Designing a minibinder against a pea small heat shock protein

The target was the sHSP domain of the mitochondrial 22 kDa heat shock protein from Pisum sativum, and the binder was a miniprotein of 94 residues.

Target sequence: VLSAASRRGWDARETEDALFLRLDMPGLGKEDVKISVEQNTLTIKGEEGAKESEEKEKSGRRFSSRIDLPEKLYKIDVIKAEMKNGVLKVTVPKMKEEERNNVINVKVD

Starting binder: SKISKKSKKLKDELEDLYDKFLKASKKERKKIFKEIEKKLIEVQKAMLEDGVMEDGNYMFLYYKNGHLVAAAGVFLTPDGELEVDFSEEFLKLQ

Computed backbone of the complex, before any changes:
């Protein structure tokens, strides 16, 4: 009887300043998560360490997400992430309008 | 690492469906919404076949005029089925 109260394990919201992503990863800490961006593809992977299993890895919980970000909209180099209480929050700042168009201001002396 | 022509075509079709949804009357939106769900699953399957993603959640973000309009996660259930979960903001448009 969890139908109406069940919450998805993720969310995505955007303001004029940034895209905000939330991914729920219960049981994982910040040391269990890797975030990378390659060619505007944001990849988020979480894996509970193999410390609980000795030889043959007893799979811990695994999370994997792929997000394709549009070109020229976000400041990929300043993405921030925070893991707290099994919840990963990622902030992807948006480029300002003047940074997105290719207008070059020529100085007039 | 790179998506196929099939996957790219399916993603373009998905964007067209979102556009139709936004332009449609509330009555017609229910039908188009189901088409969007079906297309998202097709995109996920094609991208898995391309080898550009692991078994996991693909988050598809739809933009209009540089603004995020819709987000959907496609995830694998324990039964091995693919299911779609939409952002709250998109669900409010119905």
């Amino acid at each position: 009887v969890l139908s109406a109260a069940s919450r998805r394990g993720w969310d995505a919201r955007e303001t004029e300043d940034a895209l905000f992503l939330r991914l729920d990863m219960p049981g994982l800490g910040k040391e269990d998560v890797k975030i990378s961006v390659e060619q505007n593809t944001l990849t988020i992977k979480g894996e509970e360490g193999a410390k609980e299993s000795e030889e043959k890895e007893k799979s811990g919980r695994r999370f994997s997400s792929r997000i394709d970000l549009p070109e020229k909209l976000y400041k990929i180099d300043v993405i921030k992430a925070e893991m707290k209480n099994g919840v990963l929050k990622v902030t992807v700042p948006k480029m300002k309008e003047e940074e997105r168009n290719n207008v070059i201001n020529v100085k007039v002396d | 690492s790179k998506i196929s022509k099939k996957s790219k075509k399916l993603k373009d079709e998905l964007e067209d469906l979102y556009d139709k949804f936004l332009k449609a009357s509330k009555k017609e939106r229910k039908k188009i919404f189901k088409e969007i769900e079906k297309k998202l699953i097709e995109v996920q399957k094609a991208m898995l076949e391309d080898g550009v993603m692991e078994d996991g959640n693909y988050m598809f973000l739809y933009y209009k005029n540089g603004h995020l309009v819709a987000a959907a996660g496609v995830f694998l259930t324990p039964d091995g089925e693919l299911e779609v979960d939409f952002s709250e903001e998109f669900l409010k448009l119905q």

The site lay mainly on the target's strands, around W10 to E14, L19 to L23 and S64 to D68, with loop residues such as R8, P70 and Y74 alongside. All structures and binding outcomes described here were computed, not measured.

Step 1 made three swaps in the starting binder: I3->M, Y58->E and E88->D. Y58 had rested on target R66 and hydrogen-bonded to target D68, E88 had grazed target R8, and I3 had no stable contact. The predicted effect was negative, so the start remained the current lead. E58 and D88 formed salt bridges with target R66 and R8, but E58 also sat near the like charge of target D68, and two hydrogen bonds elsewhere disappeared. Those costs may have outweighed the new bridges.

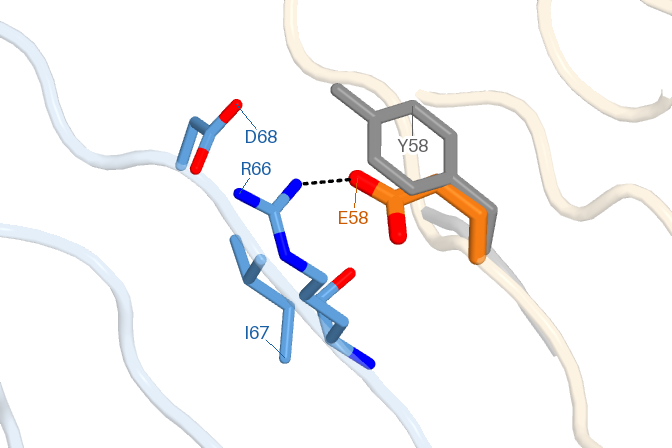
Y58->E near target R66 and D68, with the old side chain gray, the new one orange and target residues blue. Dashes in these pictures mark polar contacts in a single prediction; some don't hold up in repeat predictions, and the text doesn't count them.

Step 2 combined N57->R, Y63->P and G73->Y. N57 had paired its backbone with target S64 and R66, Y63 had covered target P70, L73 and Y74, and G73 had brushed target W10. The predicted effect was strongly negative. Although Y73 reached target W10 and S65, R57 kept only the R66 pairing and P63 lost its patch. Proline, which lacks a backbone NH and suits strands poorly, was a plausible cause.

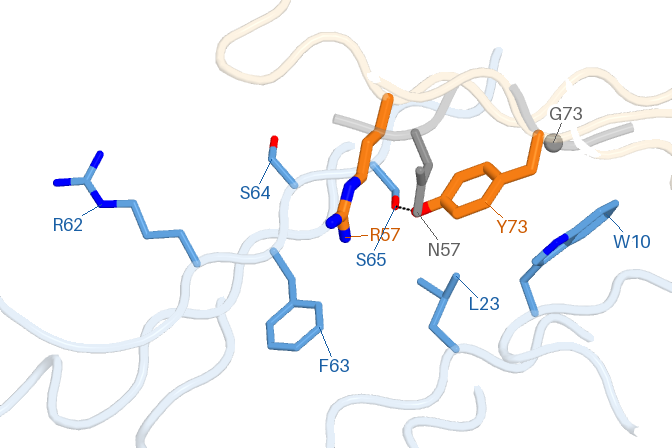
N57->R and G73->Y with target W10, S64 and S65.

Step 3 tried Y63->I alone, replacing the tyrosine that hydrogen-bonded to target Y74. The predicted effect was neutral, and the lead stood. Isoleucine still lay against target P70, L73 and Y74, suggesting that nonpolar contact mattered more there than the hydrogen bond.

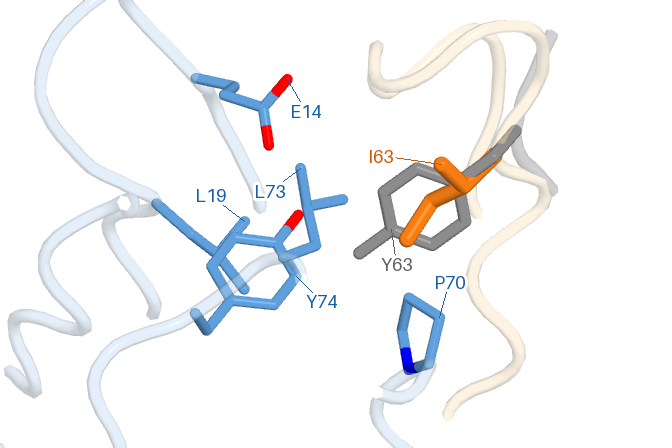
Y63->I beside target P70, L73 and Y74.

Step 4 brought E15->K, N65->D, G73->N and E88->D. Binder E15 and N65 had no lasting contacts, while G73 and E88 only skimmed target W10 and R8. With a positive predicted effect, this design became the current lead. N73 now packed against target W10, and D88 made a salt bridge with target R8. Either could have helped, but neither was isolated, and D88 had also been part of the setback in step 1.

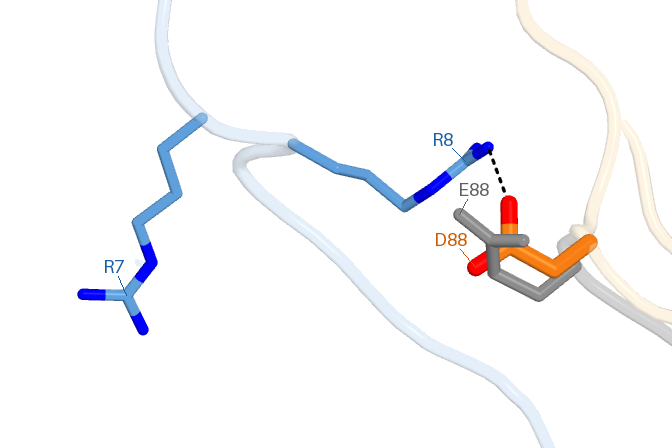
E88->D beside target R7 and R8.

Step 5 applied L61->F, Y63->P, N73->Q and S87->G. L61 had touched target I67, Y63 the patch around target P70, and N73 target W10, while S87 had made only glancing contacts. The set had a strongly negative predicted effect. F61 reached more of the target, but the binder shifted, P63 lost target L73, and binder N57 lost its backbone pairing with target R66. Suspicion again fell on proline in a strand.

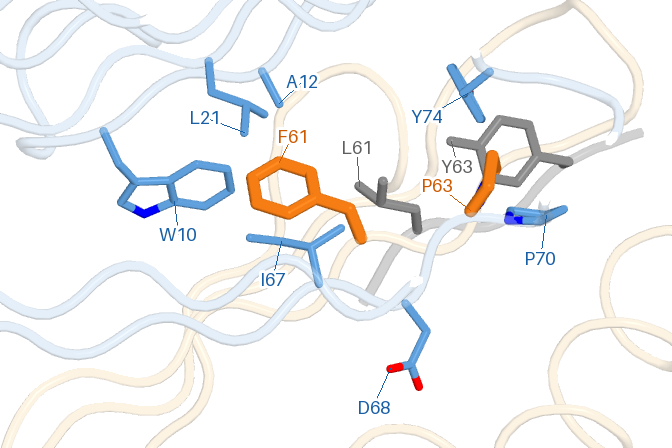
Y63->P and L61->F among target L21, I67, P70 and Y74.

Step 6 changed only the leucine resting on target I67, with L61->Y. Its predicted effect was large and negative. Tyrosine added contacts with target A12 and L21, but hydrogen bonds to target R66 and D68 were lost. Perhaps its polar hydroxyl fitted this greasy spot poorly and disturbed the neighboring strand pairing.

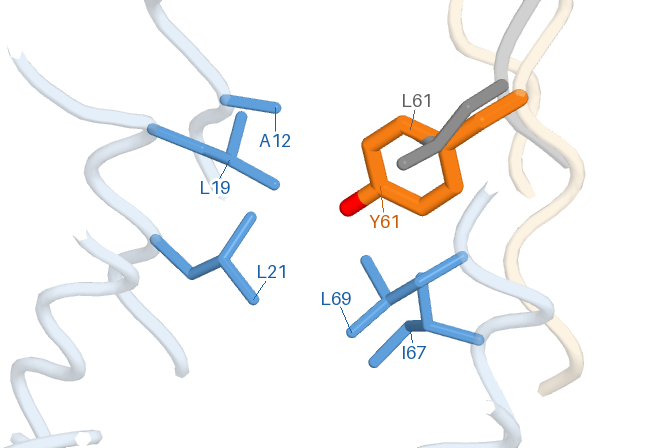
L61->Y among target A12, L19, L21, I67 and L69.

Step 7 joined Y58->I, M59->F and N73->Q. Y58 had contacted target R66 and D68, M59 had lain on target W10 and I67, and N73 on W10. Overall, the predicted effect was neutral, and the swaps were not kept. F59 also reached target L23 and S65, and Q73 hydrogen-bonded to W10, but I58 hardly met the target and binder K11 lost its salt bridge to target D68. Gains and losses may have cancelled.

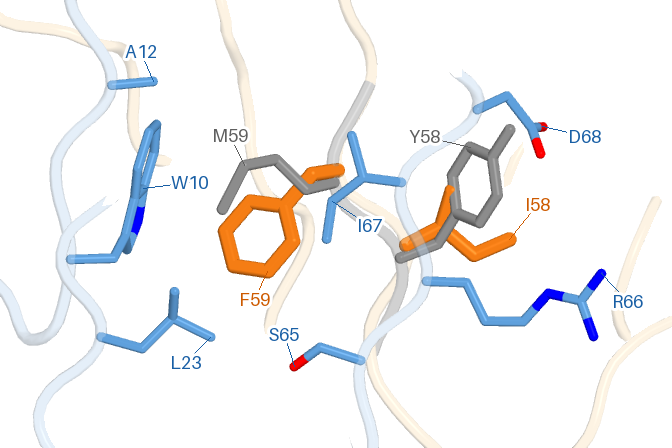
M59->F and Y58->I with target W10, L23, R66 and D68.

Step 8 tested I3->M, S7->T and Y58->E. I3 had just brushed target R66, S7 had no regular partner, and Y58 had sat on target R66 and D68. A slightly positive predicted effect made this the current lead. E58 again bridged to R66 while lying near D68, and binder D55 and N57 gained hydrogen bonds to target S64. Two of these swaps had appeared in step 1, so their value probably depended on the surrounding sequence.

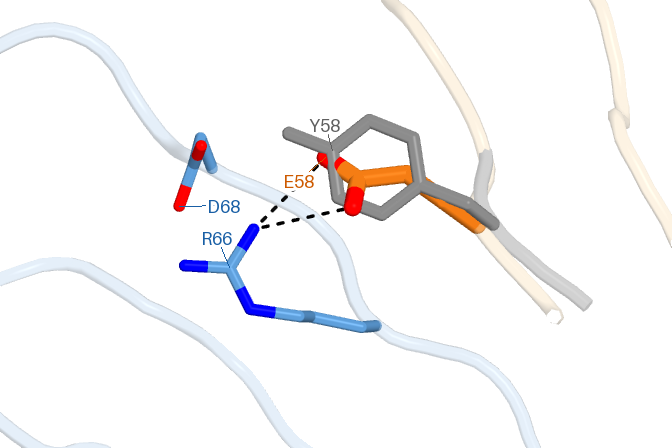
Y58->E beside target R66 and D68.

Step 9 made the single swap Y62->F, at a strand position with no persistent target contact. The predicted effect was positive, and F62 was carried forward in the new lead. It made no such contact either, but binder M47, M59 and D85 gained packing against target R66, L23 and R8, respectively, while polar links to target K45 and K94 were lost. Removing the hydroxyl may have helped the binder's own packing, though the contacts did not establish why.

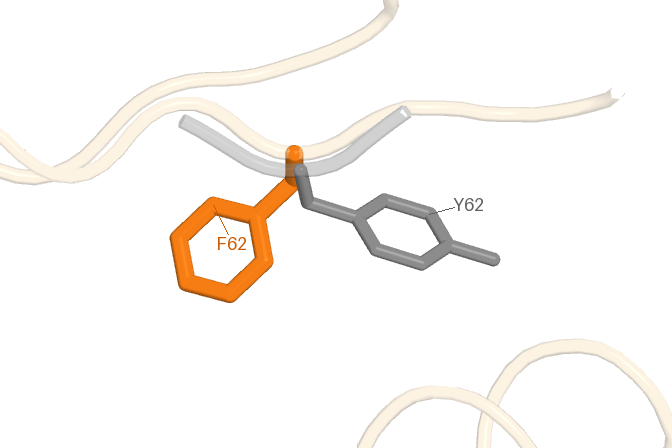
Y62->F, with no target residue close enough to be drawn.

Step 10 introduced L61->W, L68->K and A72->L. L61 had met target I67, L68 had lain along target A12 to E14, and A72 had grazed target W10. Here the predicted effect was strongly negative. The binder could not be placed reliably, so there were no new contacts to interpret. Crowding by the larger residues and loss of leucine packing were both possible causes.

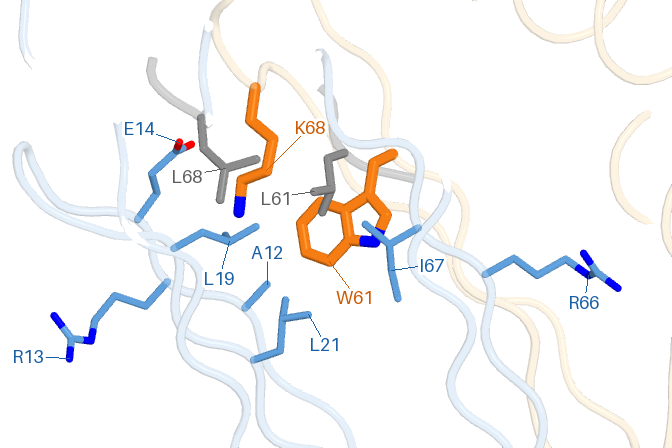
L61->W and L68->K with target A12, R13, E14 and I67.

Step 11 isolated L61->F, again replacing the leucine on target I67. The predicted effect proved neutral, so leucine stayed. Phenylalanine additionally touched target A12, L19, L21 and L69, a reminder that more contacts need not improve a design. Since the ring was tolerated, the hydroxyl was the likely problem in step 6, although the lead had changed in between.

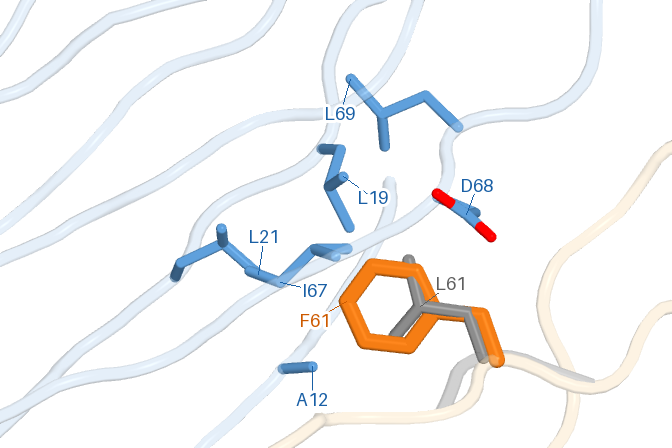
L61->F among target A12, L19, L21, I67 and L69.

Step 12 tried M59->Y, where methionine had nestled against target W10, L23 and I67. This swap had essentially no predicted effect and was set aside. Tyrosine kept those contacts and the backbone bond to target R66 and added target S65, while binder D85 lost some packing. The position apparently had room for an aromatic ring.

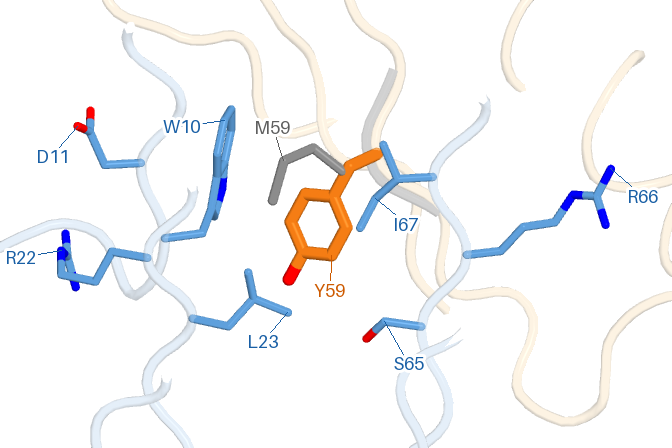
M59->Y with target W10, L23, S65 and I67.

Step 13 combined M53->W, M59->D, Y63->L and D88->Y. On the target, M53 had touched R66, M59 the nonpolar surface around W10, Y63 the P70 patch, and D88 the charge of R8. The predicted effect was sharply negative, and no trustworthy binding arrangement emerged. Putting aspartate against a nonpolar surface was probably costly, as removing a salt bridge may have been, but the swaps could not be separated.

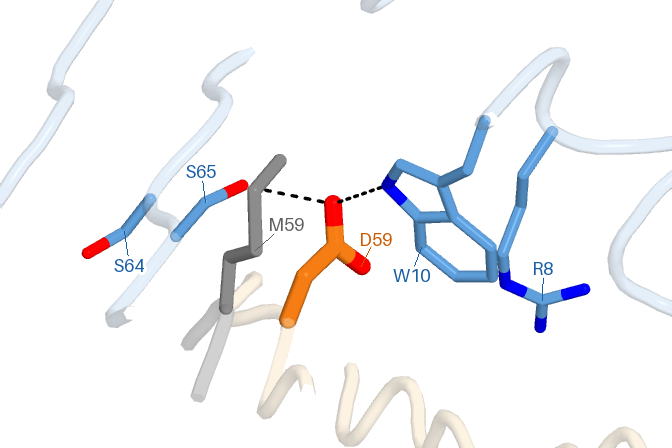
M59->D near target R8, W10, S64 and S65, with the old binder laid onto the new pose.

Step 14 made Q44->G, M59->V, L61->V and A72->L. M59 and L61 had both covered target I67, with M59 extending to W10 and L23; A72 had skimmed W10, and Q44 had no stable contact. Together they had a strongly negative predicted effect. The binder moved, V59 lost target W10 and L23, and V61 scarcely reached the surface. Valine may have been too short, though glycine could also have weakened the binder's second helix.

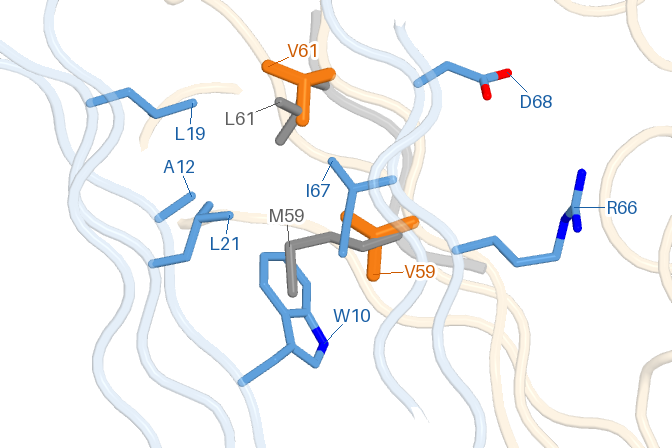
M59->V and L61->V with target W10, L21, R66 and I67.

The best design overall came from step 9 and carried I3->M, S7->T, E15->K, Y58->E, Y62->F, N65->D, G73->N and E88->D. Against the start, their combined predicted effect was strongly positive, and the interface was modelled with confidence.

Final binder: SKMSKKTKKLKDELKDLYDKFLKASKKERKKIFKEIEKKLIEVQKAMLEDGVMEDGNEMFLFYKDGHLVAAANVFLTPDGELEVDFSDEFLKLQ

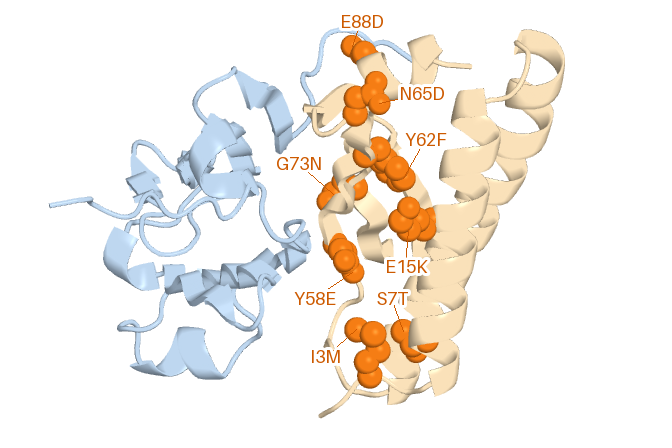
The final complex, with the target pale blue, the binder pale orange and side chains that differ from the start as orange spheres.

For this target, the predictions favored a binder whose backbone paired with target R66 through positions 57 and 59, supported by sizeable, largely nonpolar side chains. Methionine or an aromatic ring suited binder position 59 against target W10, L23 and I67. Leucine or phenylalanine suited 61, tyrosine or isoleucine suited 63, and leucine remained at 68 along target A12 to E14. Away from the interface, phenylalanine was preferred to tyrosine at binder position 62.

Around that core, the favored design set binder N73 against target W10 and matched charges: binder D85 and D88 with target R8, binder E58 with target R66, and binder K11 with target D68. None of these was tested alone. The predictions argued against tyrosine at binder position 61 and, less certainly because the swaps came in groups, against proline at 63, aspartate or valine at 59, and tryptophan or valine at 61.